The target is a DUF3805 domain-containing protein from a Gammaproteobacteria bacterium. The site is a largely helical surface, flanked by strands and loops, that mixes aromatic and acidic side chains. The binder is a 118-residue nanobody, numbered sequentially along its chain rather than by an antibody scheme. All structures and changes in binding described here are computed, not measured.

Target sequence: MKTFESNTWSINLPDDWDEEHDDEGVTLFNPHGSGALEISAVERDEVVDDGFLEFMAAEHLEAGAEPSEVEFGDFEGLEFGYGGDDDNYWREWYLRADNLMLYITYHCPLADEGGEDDEVDAILETLTLL

Starting binder: QVKLEESGGGLVQAGGSLRLSCAASGRDVSTFIMGWFRQTPGKERELVAAISSAGLYTHYADSVKGRFTISRDNAKSTVYLQMNSLKPEDTAVYYCAAFRLRDLLLYWGPGTQVTVSS

Structure prediction before any mutation:
Amino acid sequence: MKTFESNTWSINLPDDWDEEHDDEGVTLFNPHGSGALEISAVERDEVVDDGFLEFMAAEHLEAGAEPSEVEFGDFEGLEFGYGGDDDNYWREWYLRADNLMLYITYHCPLADEGGEDDEVDAILETLTLL
Amino acid sequence: QVKLEESGGGLVQAGGSLRLSCAASGRDVSTFIMGWFRQTPGKERELVAAISSAGLYTHYADSVKGRFTISRDNAKSTVYLQMNSLKPEDTAVYYCAAFRLRDLLLYWGPGTQVTVSS
């Protein structure tokens, strides 16, 4: 396991995973795997409450999607999963800790749906608020 | 490319009301979160109110809850901020913003001055 660390949060990765980052966020992936995990952060001046979390996830809720309530490391929030028009399988997370919200997506080819899910969940369990 | 243009600012007595409008052009903003921020000299911009793309979810700063109401009309590509029971502390430049989380697009209007006198 190795650590990717931003200014406000960190996550641990298997040694065979890589990262690419820019000003907006980070993309995490196994070069021999099937999908990619993308993380970006929204920092507020106040605690992220349930109302704010639902507000940020409103696109899915307005479309009638039913979220799962999840906890990953120091973070908790909402998960949505769906098959997209782009022949991809998508998982999206809206996670909070204190004044920080993480927007996280995972996608892979639809034919590979579920193949990396257990590994992705294990990686997300290492999320830490800094 | 989104162009945002605020209107409706001005001078008003404490306890009065103003309605701000923000017209969007360039690209369809119906998929964007729309919001109002404000800034006083020497301070950072602060969120005042925001509204989801379909308009069903809203969020307000504690300092304006119950006094301010955000709404949107996607057919007119316009967002509104109704400001009631105005206080001198509400004096600021008010900025319209369009934000889309998936690709972190952020656009700002040039701002409109609101001045609340005692």
């Amino acid at each position: 396991m190795k650590t990717f660390e931003s200014n406000t949060w960190s996550i641990n990765l298997p040694d065979d995973w890589d990262e690419e980052h820019d000003d907006e966020g980070v993309t995490l992936f196994n070069p021999h795997g099937s999908g990619a995990l993308e993380i970006s952060a929204v920092e507020r001046d106040e605690v992220v409450d349930d109302g704010f979390l639902e507000f940020m996830a409103a696109e899915h809720l307005e479309a009638g999607a039913e979220p799962s309530e999840v906890e990953f490391g120091d973070f908790e929030g909402l998960e949505f999963g769906y098959g997209g028009d782009d022949d991809n399988y998508w998982r999206e997370w809206y996670l909070r800790a204190d004044n920080l919200m993480l927007y996280i997506t995972y996608h892979c080819p639809l034919a590979d749906e579920g193949g990396e899910d257990d590994e992705v969940d294990a990686i997300l369990e290492t999320l830490t608020l800094l | 490319q989104v162009k945002l243009e605020e209107s409706g600012g001005g001078l008003v007595q404490a306890g009065g009301s103003l309605r701000l409008s923000c017209a969007a052009s360039g690209r369809d903003v119906s998929t964007f979160i729309m919001g109002w921020f404000r800034q006083t000299p020497g301070k950072e911009r602060e969120l005042v109110a925001a509204i989801s793309s379909a308009g069903l979810y809203t969020h307000y700063a504690d300092s304006v809850k119950g006094r301010f109401t955000i709404s949107r009309d996607n057919a007119k590509s316009t967002v509104y901020l109704q400001m009631n029971s105005l206080k001198p502390e509400d004096t600021a430049v008010y900025y319209c913003a369009a934000f889309r989380l998936r690709d972190l697009l952020l656009y700002w209007g040039p701002g409109t001055q609101v001045t609340v006198s005692s």

At the start, the binder's CDR2 lies against the helical stretch bearing target Phe55 and Glu62, while CDR3 reaches target Met56, Tyr82, Trp90 and their neighbours. Each step changes the reference, meaning the best design so far.

## Step 1: S53Y, G55Y, L56K

Per the model, S53Y, G55Y and L56K together probably impair recognition of the target severely. In the reference, binder Gly55 and Leu56 hydrogen-bond to target Glu62 through their backbone, Leu56 also rests against it, and Ser53 grazes it. The variant has no reliable pose. Larger side chains may distort this CDR2 turn, though no single change can be blamed.

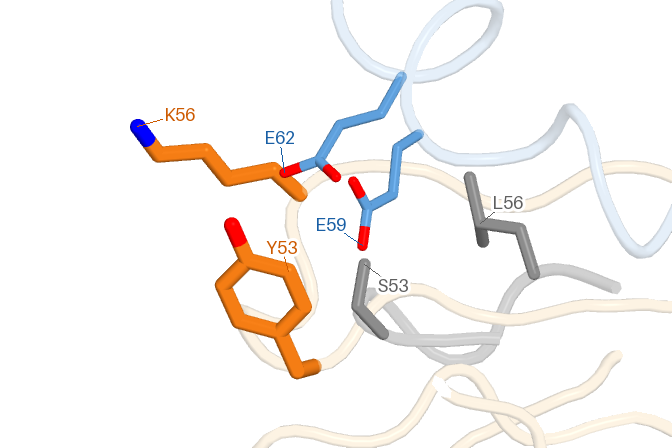
S53Y and L56K near target Glu59 and Glu62, with old side chains in gray, new ones in orange and target residues in blue. In every panel, a dashed line is a polar contact in that particular model; some don't hold up in repeat predictions, and the text doesn't count them.

## Step 2: H59I

The binder bearing H59I is predicted to engage the target more tightly than the reference does. Binder His59 hydrogen-bonds to target Arg44 and lies against Phe52 and Phe55. Isoleucine gives up the bond but keeps the packing, suggesting that these rings favor a nonpolar neighbour enough to cover the loss. H59I is carried forward.

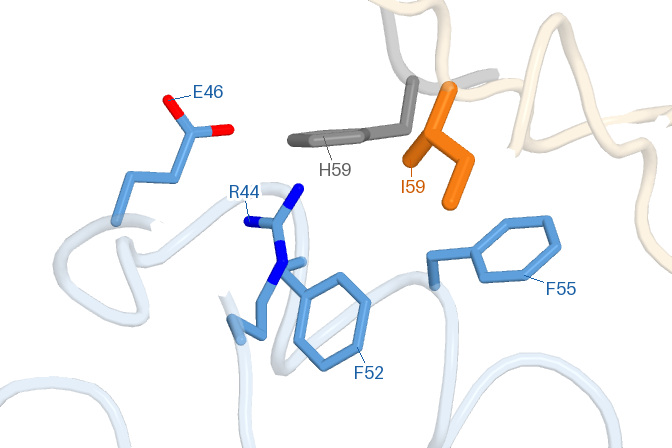
H59I with target Arg44, Glu46, Phe52 and Phe55.

## Step 3: S53G, R102K, D103P

The mutant with S53G, R102K and D103P is classed as affinity-enhancing in the model. Binder Ser53, by now hydrogen-bonded to target Glu62, becomes a glycine that only brushes it. In the current reference, binder Arg102 just leans on target Trp90; lysine keeps that contact and hydrogen-bonds to Tyr82. Neither aspartate nor proline at binder position 103 touches the target steadily.

Nearby, binder Phe99 gains contact with target Met56, and binder Arg100 forms a salt bridge with target Glu59. Proline may help set the shape of CDR3, but the credit cannot be divided. All three changes join the reference.

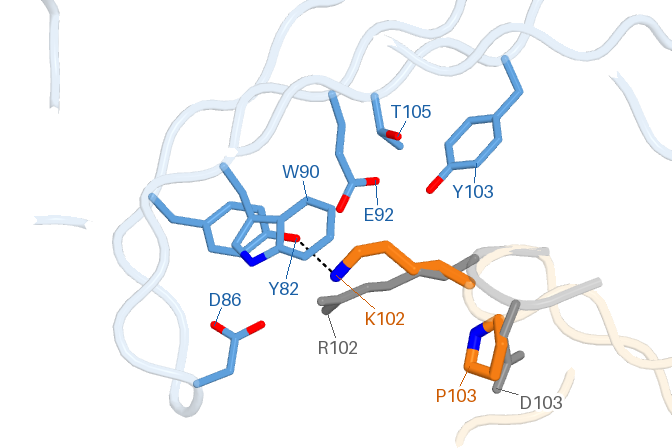
R102K and D103P with target Tyr82, Asp86, Trp90, Glu92, Tyr103 and Thr105.

## Step 4: T31K, A50Y, A54K

Combining T31K, A50Y and A54K weakens predicted affinity. Binder Lys31 settles against target Glu59, which threonine only skims, and binder Tyr50 meets target Phe55 as alanine does. Binder Lys54 keeps alanine's contacts with target Glu62 and adds a hydrogen bond to its backbone. Binder Asp62 also escapes the like charge of target Glu46. These contacts look favorable and do not explain the decline. The reference stays.

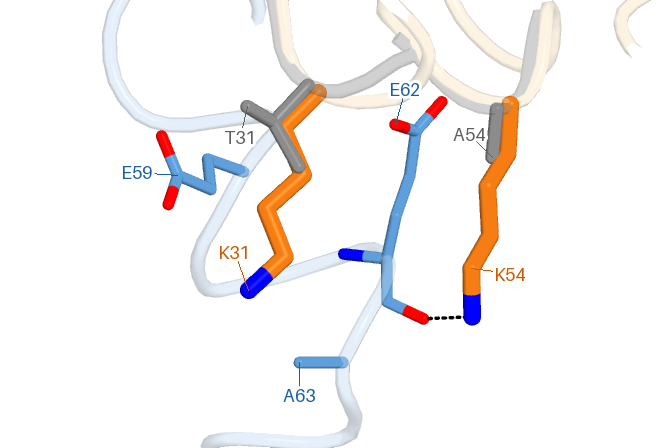
A54K and T31K with target Glu59, Glu62 and Ala63.

## Step 5: T31V, S52L, Y57D

Following T31V, S52L and Y57D, the target is expected to be bound far worse than by the reference. No dependable pose emerges. Binder Thr31 hardly touches target Glu59, but Ser52 hydrogen-bonds to target Glu62, and Tyr57 covers target Glu54, Phe55, Ala58, Leu61 and Glu62. Leucine's side chain cannot make that bond, and aspartate replaces a broad ring with negative charge beside glutamates. Either could account for the result.

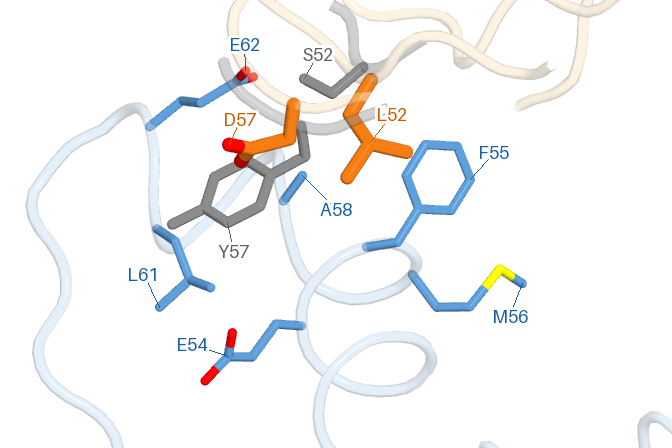
Y57D and S52L laid onto the earlier design's pose, with target Glu54, Phe55, Met56, Ala58, Leu61 and Glu62.

## Step 6: I59H, K102R

In terms of predicted binding, I59H with K102R is a large setback from the reference. Both restore starting residues. Binder His59 regains its bond to target Arg44, and binder Arg102 adds a salt bridge with target Glu92 while still meeting Tyr82 and Trp90. Binder Phe99, however, leaves target Met56. The added polar contacts bring no net benefit, in line with the preference for isoleucine in step 2.

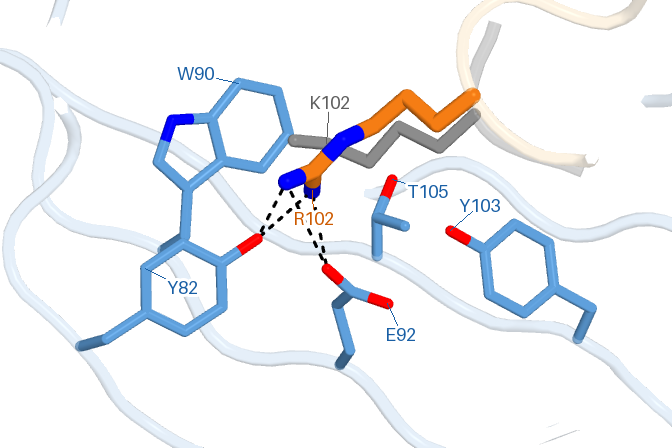
K102R with target Tyr82, Trp90, Glu92, Tyr103 and Thr105.

## Step 7: A54L, I59H, K102R

Per the model, A54L, I59H and K102R probably impair recognition greatly. Binder Leu54 keeps alanine's backbone bond and packing with target Glu62, while His59 and Arg102 make the same contacts as in step 6. The contacts do not explain the drop. The two shared reversions are the likely cause, leaving leucine's own effect unclear.

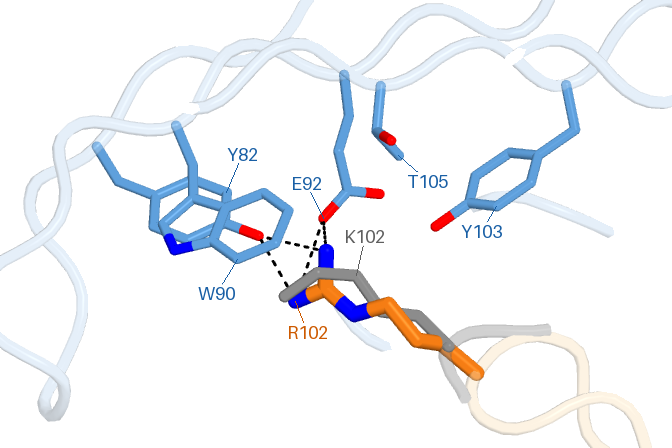
K102R in this variant, with target Tyr82, Trp90, Glu92, Tyr103 and Thr105.

## Step 8: A50P, T58D, L101I

The binder bearing A50P, T58D and L101I engages the target much less tightly in the model. Binder Pro50 touches target Ala58 as well as Phe55, and binder Asp58 loses threonine's faint contact with Phe55. Binder Ile101 stays on target Tyr103 but trades Met56 for Tyr94.

The pose shifts, bringing binder Ile33 onto target Ala58 and Glu59, and binder Phe37 onto target Phe52. Binder Ala54 and Gly55 lose their backbone bonds to target Glu62, which plausibly costs more than the new packing returns.

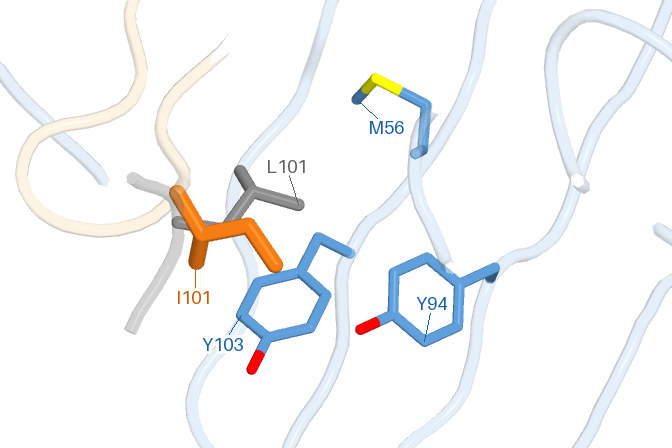
L101I with target Met56, Tyr94 and Tyr103.

## Step 9: L101Y

The L101Y mutant is computed to be strongly affinity-reducing. Binder Leu101 nestles against target Met56 and Tyr103. Tyrosine stays on Tyr103 and hydrogen-bonds to target Tyr94 and the Met56 backbone, but neither it nor binder Phe99 packs against Met56. This spot appears to value a close nonpolar fit over hydrogen bonds.

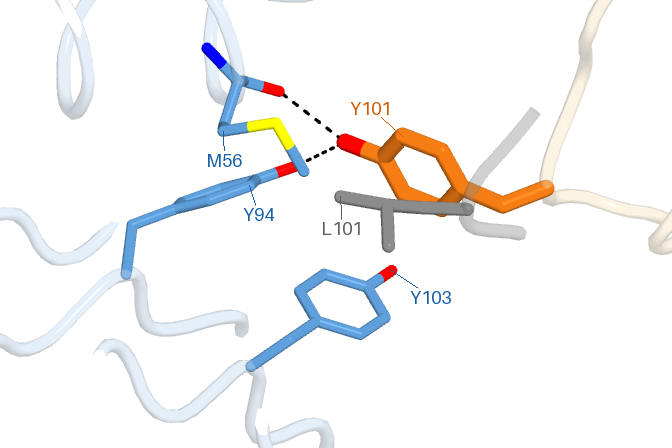
L101Y with target Met56, Tyr94 and Tyr103.

## Step 10: F99W

F99W weakens modelled affinity for the target. Binder Phe99 rests on target Met56, whereas tryptophan finds no lasting contact, perhaps because its larger ring cannot occupy the same space. A new salt bridge between binder Lys102 and target Glu92 does not make up for it.

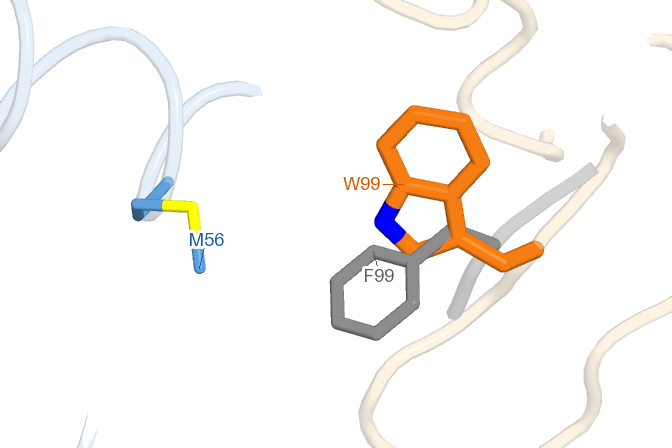
F99W with target Met56.

## Step 11: I51W, S52D, G55W

Following I51W, S52D and G55W, predicted binding is far worse than the reference's. The model cannot place this variant with confidence. Binder Ile51 only grazes target Phe55, but Ser52 and Gly55 both hydrogen-bond to target Glu62. Aspartate would likely repel that glutamate and the tryptophans could crowd CDR2, though these effects cannot be separated.

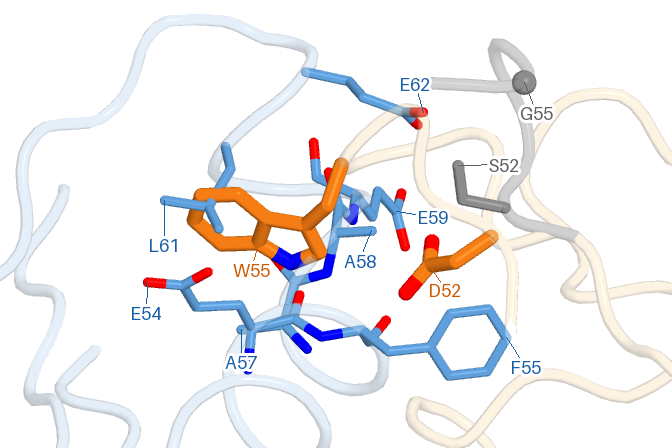
S52D and G55W laid onto the earlier design's pose, with target Glu54, Phe55, Ala57, Ala58, Glu59, Leu61 and Glu62.

## Step 12: S52K

In terms of computed binding, S52K is a major loss. Replacing binder Ser52, a hydrogen-bond partner of target Glu62, is enough by itself to leave no trustworthy pose, even with a complementary charge. Together with the leucine and aspartate variants, this suggests a tight space suited to a small hydroxyl side chain.

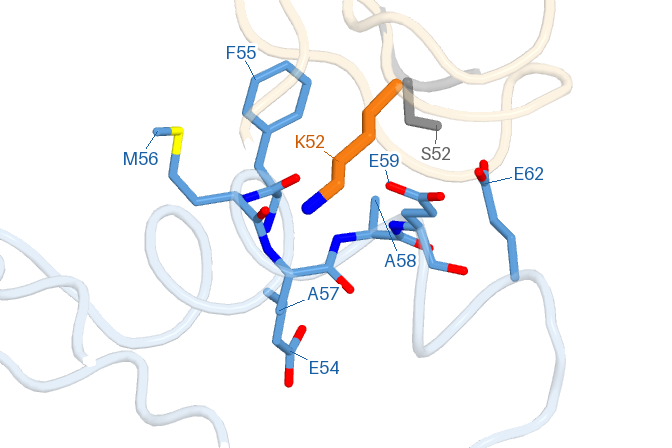
S52K laid onto the earlier design's pose, with target Glu54, Phe55, Met56, Ala57, Ala58, Glu59 and Glu62.

## Step 13: A50P

Per the model, A50P probably impairs recognition. Binder Pro50 touches target Phe55 as alanine does, but binder Phe99 loses target Met56. Proline, and perhaps tyrosine in step 4, may disturb a fit that suits little more than a methyl group. The drop is smaller than in step 8, so the other changes there probably contribute.

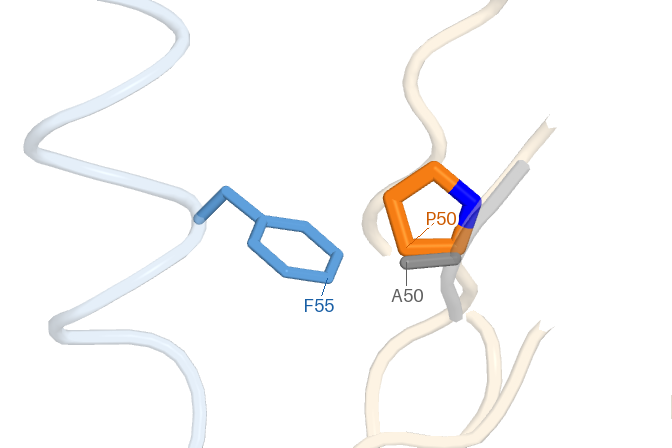
A50P with target Phe55.

## Step 14: R100T

The binder bearing R100T is expected to engage the target about as tightly as the reference does. Binder Arg100 forms a salt bridge with target Glu59, while threonine makes no stable contact. The bridge seems to add little, as is common for charge pairs exposed to water. The reference keeps arginine.

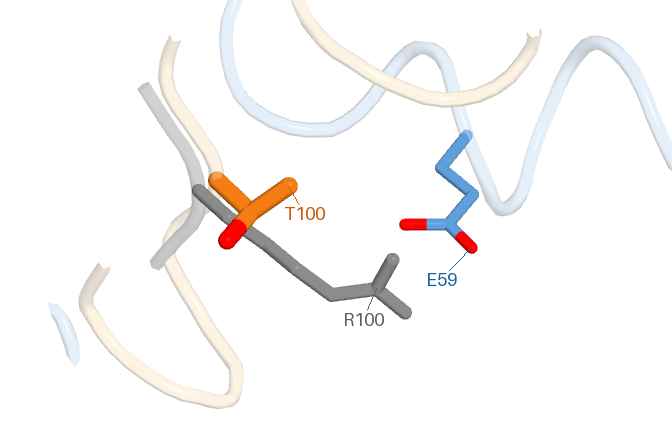
R100T with target Glu59.

## Step 15: L101D

The L101D mutant is classed as affinity-reducing by the prediction. Aspartate loses leucine's contacts with target Met56 and Tyr103. The loss spreads along CDR3, with binder Phe99, Arg100 and Lys102 parting from target Met56, Glu59 and Trp90, respectively. Leucine probably anchors the loop in a way a short, charged side chain cannot.

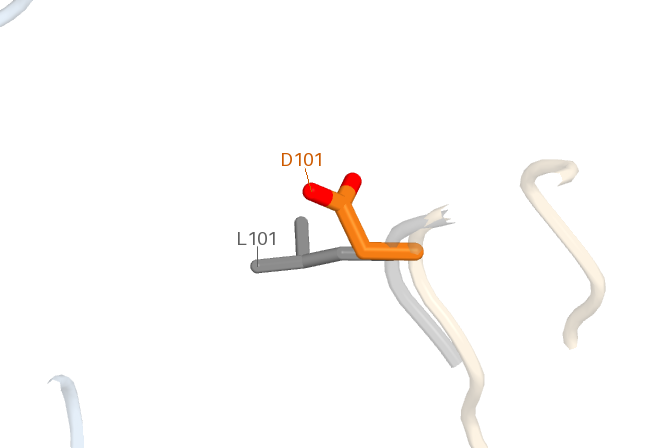
L101D, with the old binder laid onto the new pose and no target residue close enough to be drawn.

## Step 16: I51T

I51T leaves predicted affinity about as it is. Isoleucine and threonine at binder position 51 both make only glancing contact with target Phe55, so a smaller, more polar side chain presumably has little to disturb. The reference keeps isoleucine.

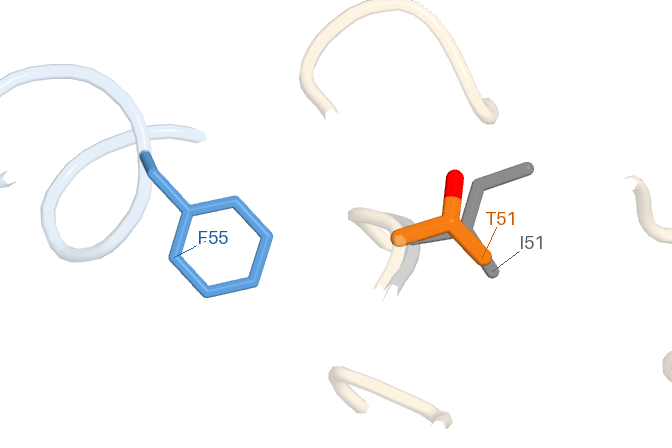
I51T with target Phe55.

## Step 17: I33M, L104F

Following I33M and L104F, the target is predicted to be bound better than by the reference. Binder Ile33 touches target Phe55, and the longer, flexible methionine reaches Met56 as well. Binder Phe104 lies against target Glu24 as leucine does, and binder Phe99 gains contact with target Phe55. Fuller nonpolar packing is a plausible reason, though neither change is tested alone. Both are kept.

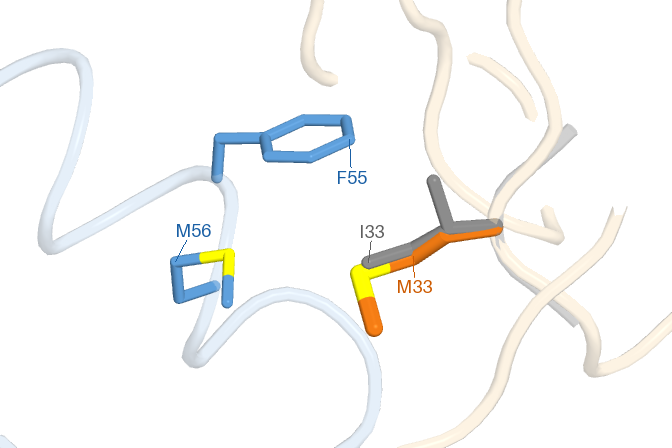
I33M with target Phe55 and Met56.

## The resulting design

The best design overall comes from step 17 and carries I33M, S53G, H59I, R102K, D103P and L104F. It is predicted to bind far better than the starting nanobody, with a confidently modelled interface.

Final binder: QVKLEESGGGLVQAGGSLRLSCAASGRDVSTFMMGWFRQTPGKERELVAAISGAGLYTIYADSVKGRFTISRDNAKSTVYLQMNSLKPEDTAVYYCAAFRLKPFLLYWGPGTQVTVSS

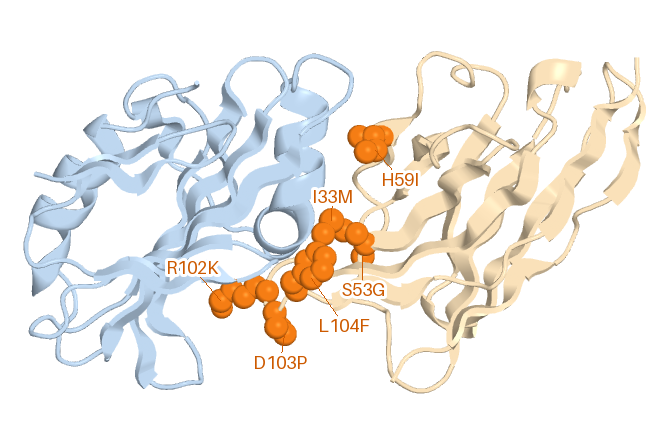
The whole final complex, with the target in pale blue, the binder in pale orange and side chains that differ from the start as orange spheres.

## What this target wants

The predictions favor nonpolar cover for target Phe52, Phe55 and Met56. The binder supplies it with methionine at 33, a small alanine at 50, isoleucine at 59, phenylalanine at 99 and leucine at 101, which also meets target Tyr103.

They also favor an intact CDR2 turn around target Glu62, with binder Ser52 and the backbone of residues 54 to 56 providing hydrogen bonds and Tyr57 lying along the helix. Binder Lys102 against target Tyr82 and Trp90, Pro103 beside it and Phe104 against target Glu24 belong to the favored design, though each is supported only in combination. Binder positions 51 and 100 tolerate threonine.

In the binder, the predictions argue against replacing Ser52, adding bulk to the CDR2 turn, or placing proline at 50, tryptophan at 99, or tyrosine or aspartate at 101. Extra hydrogen bonds and salt bridges are not expected to repay lost nonpolar packing.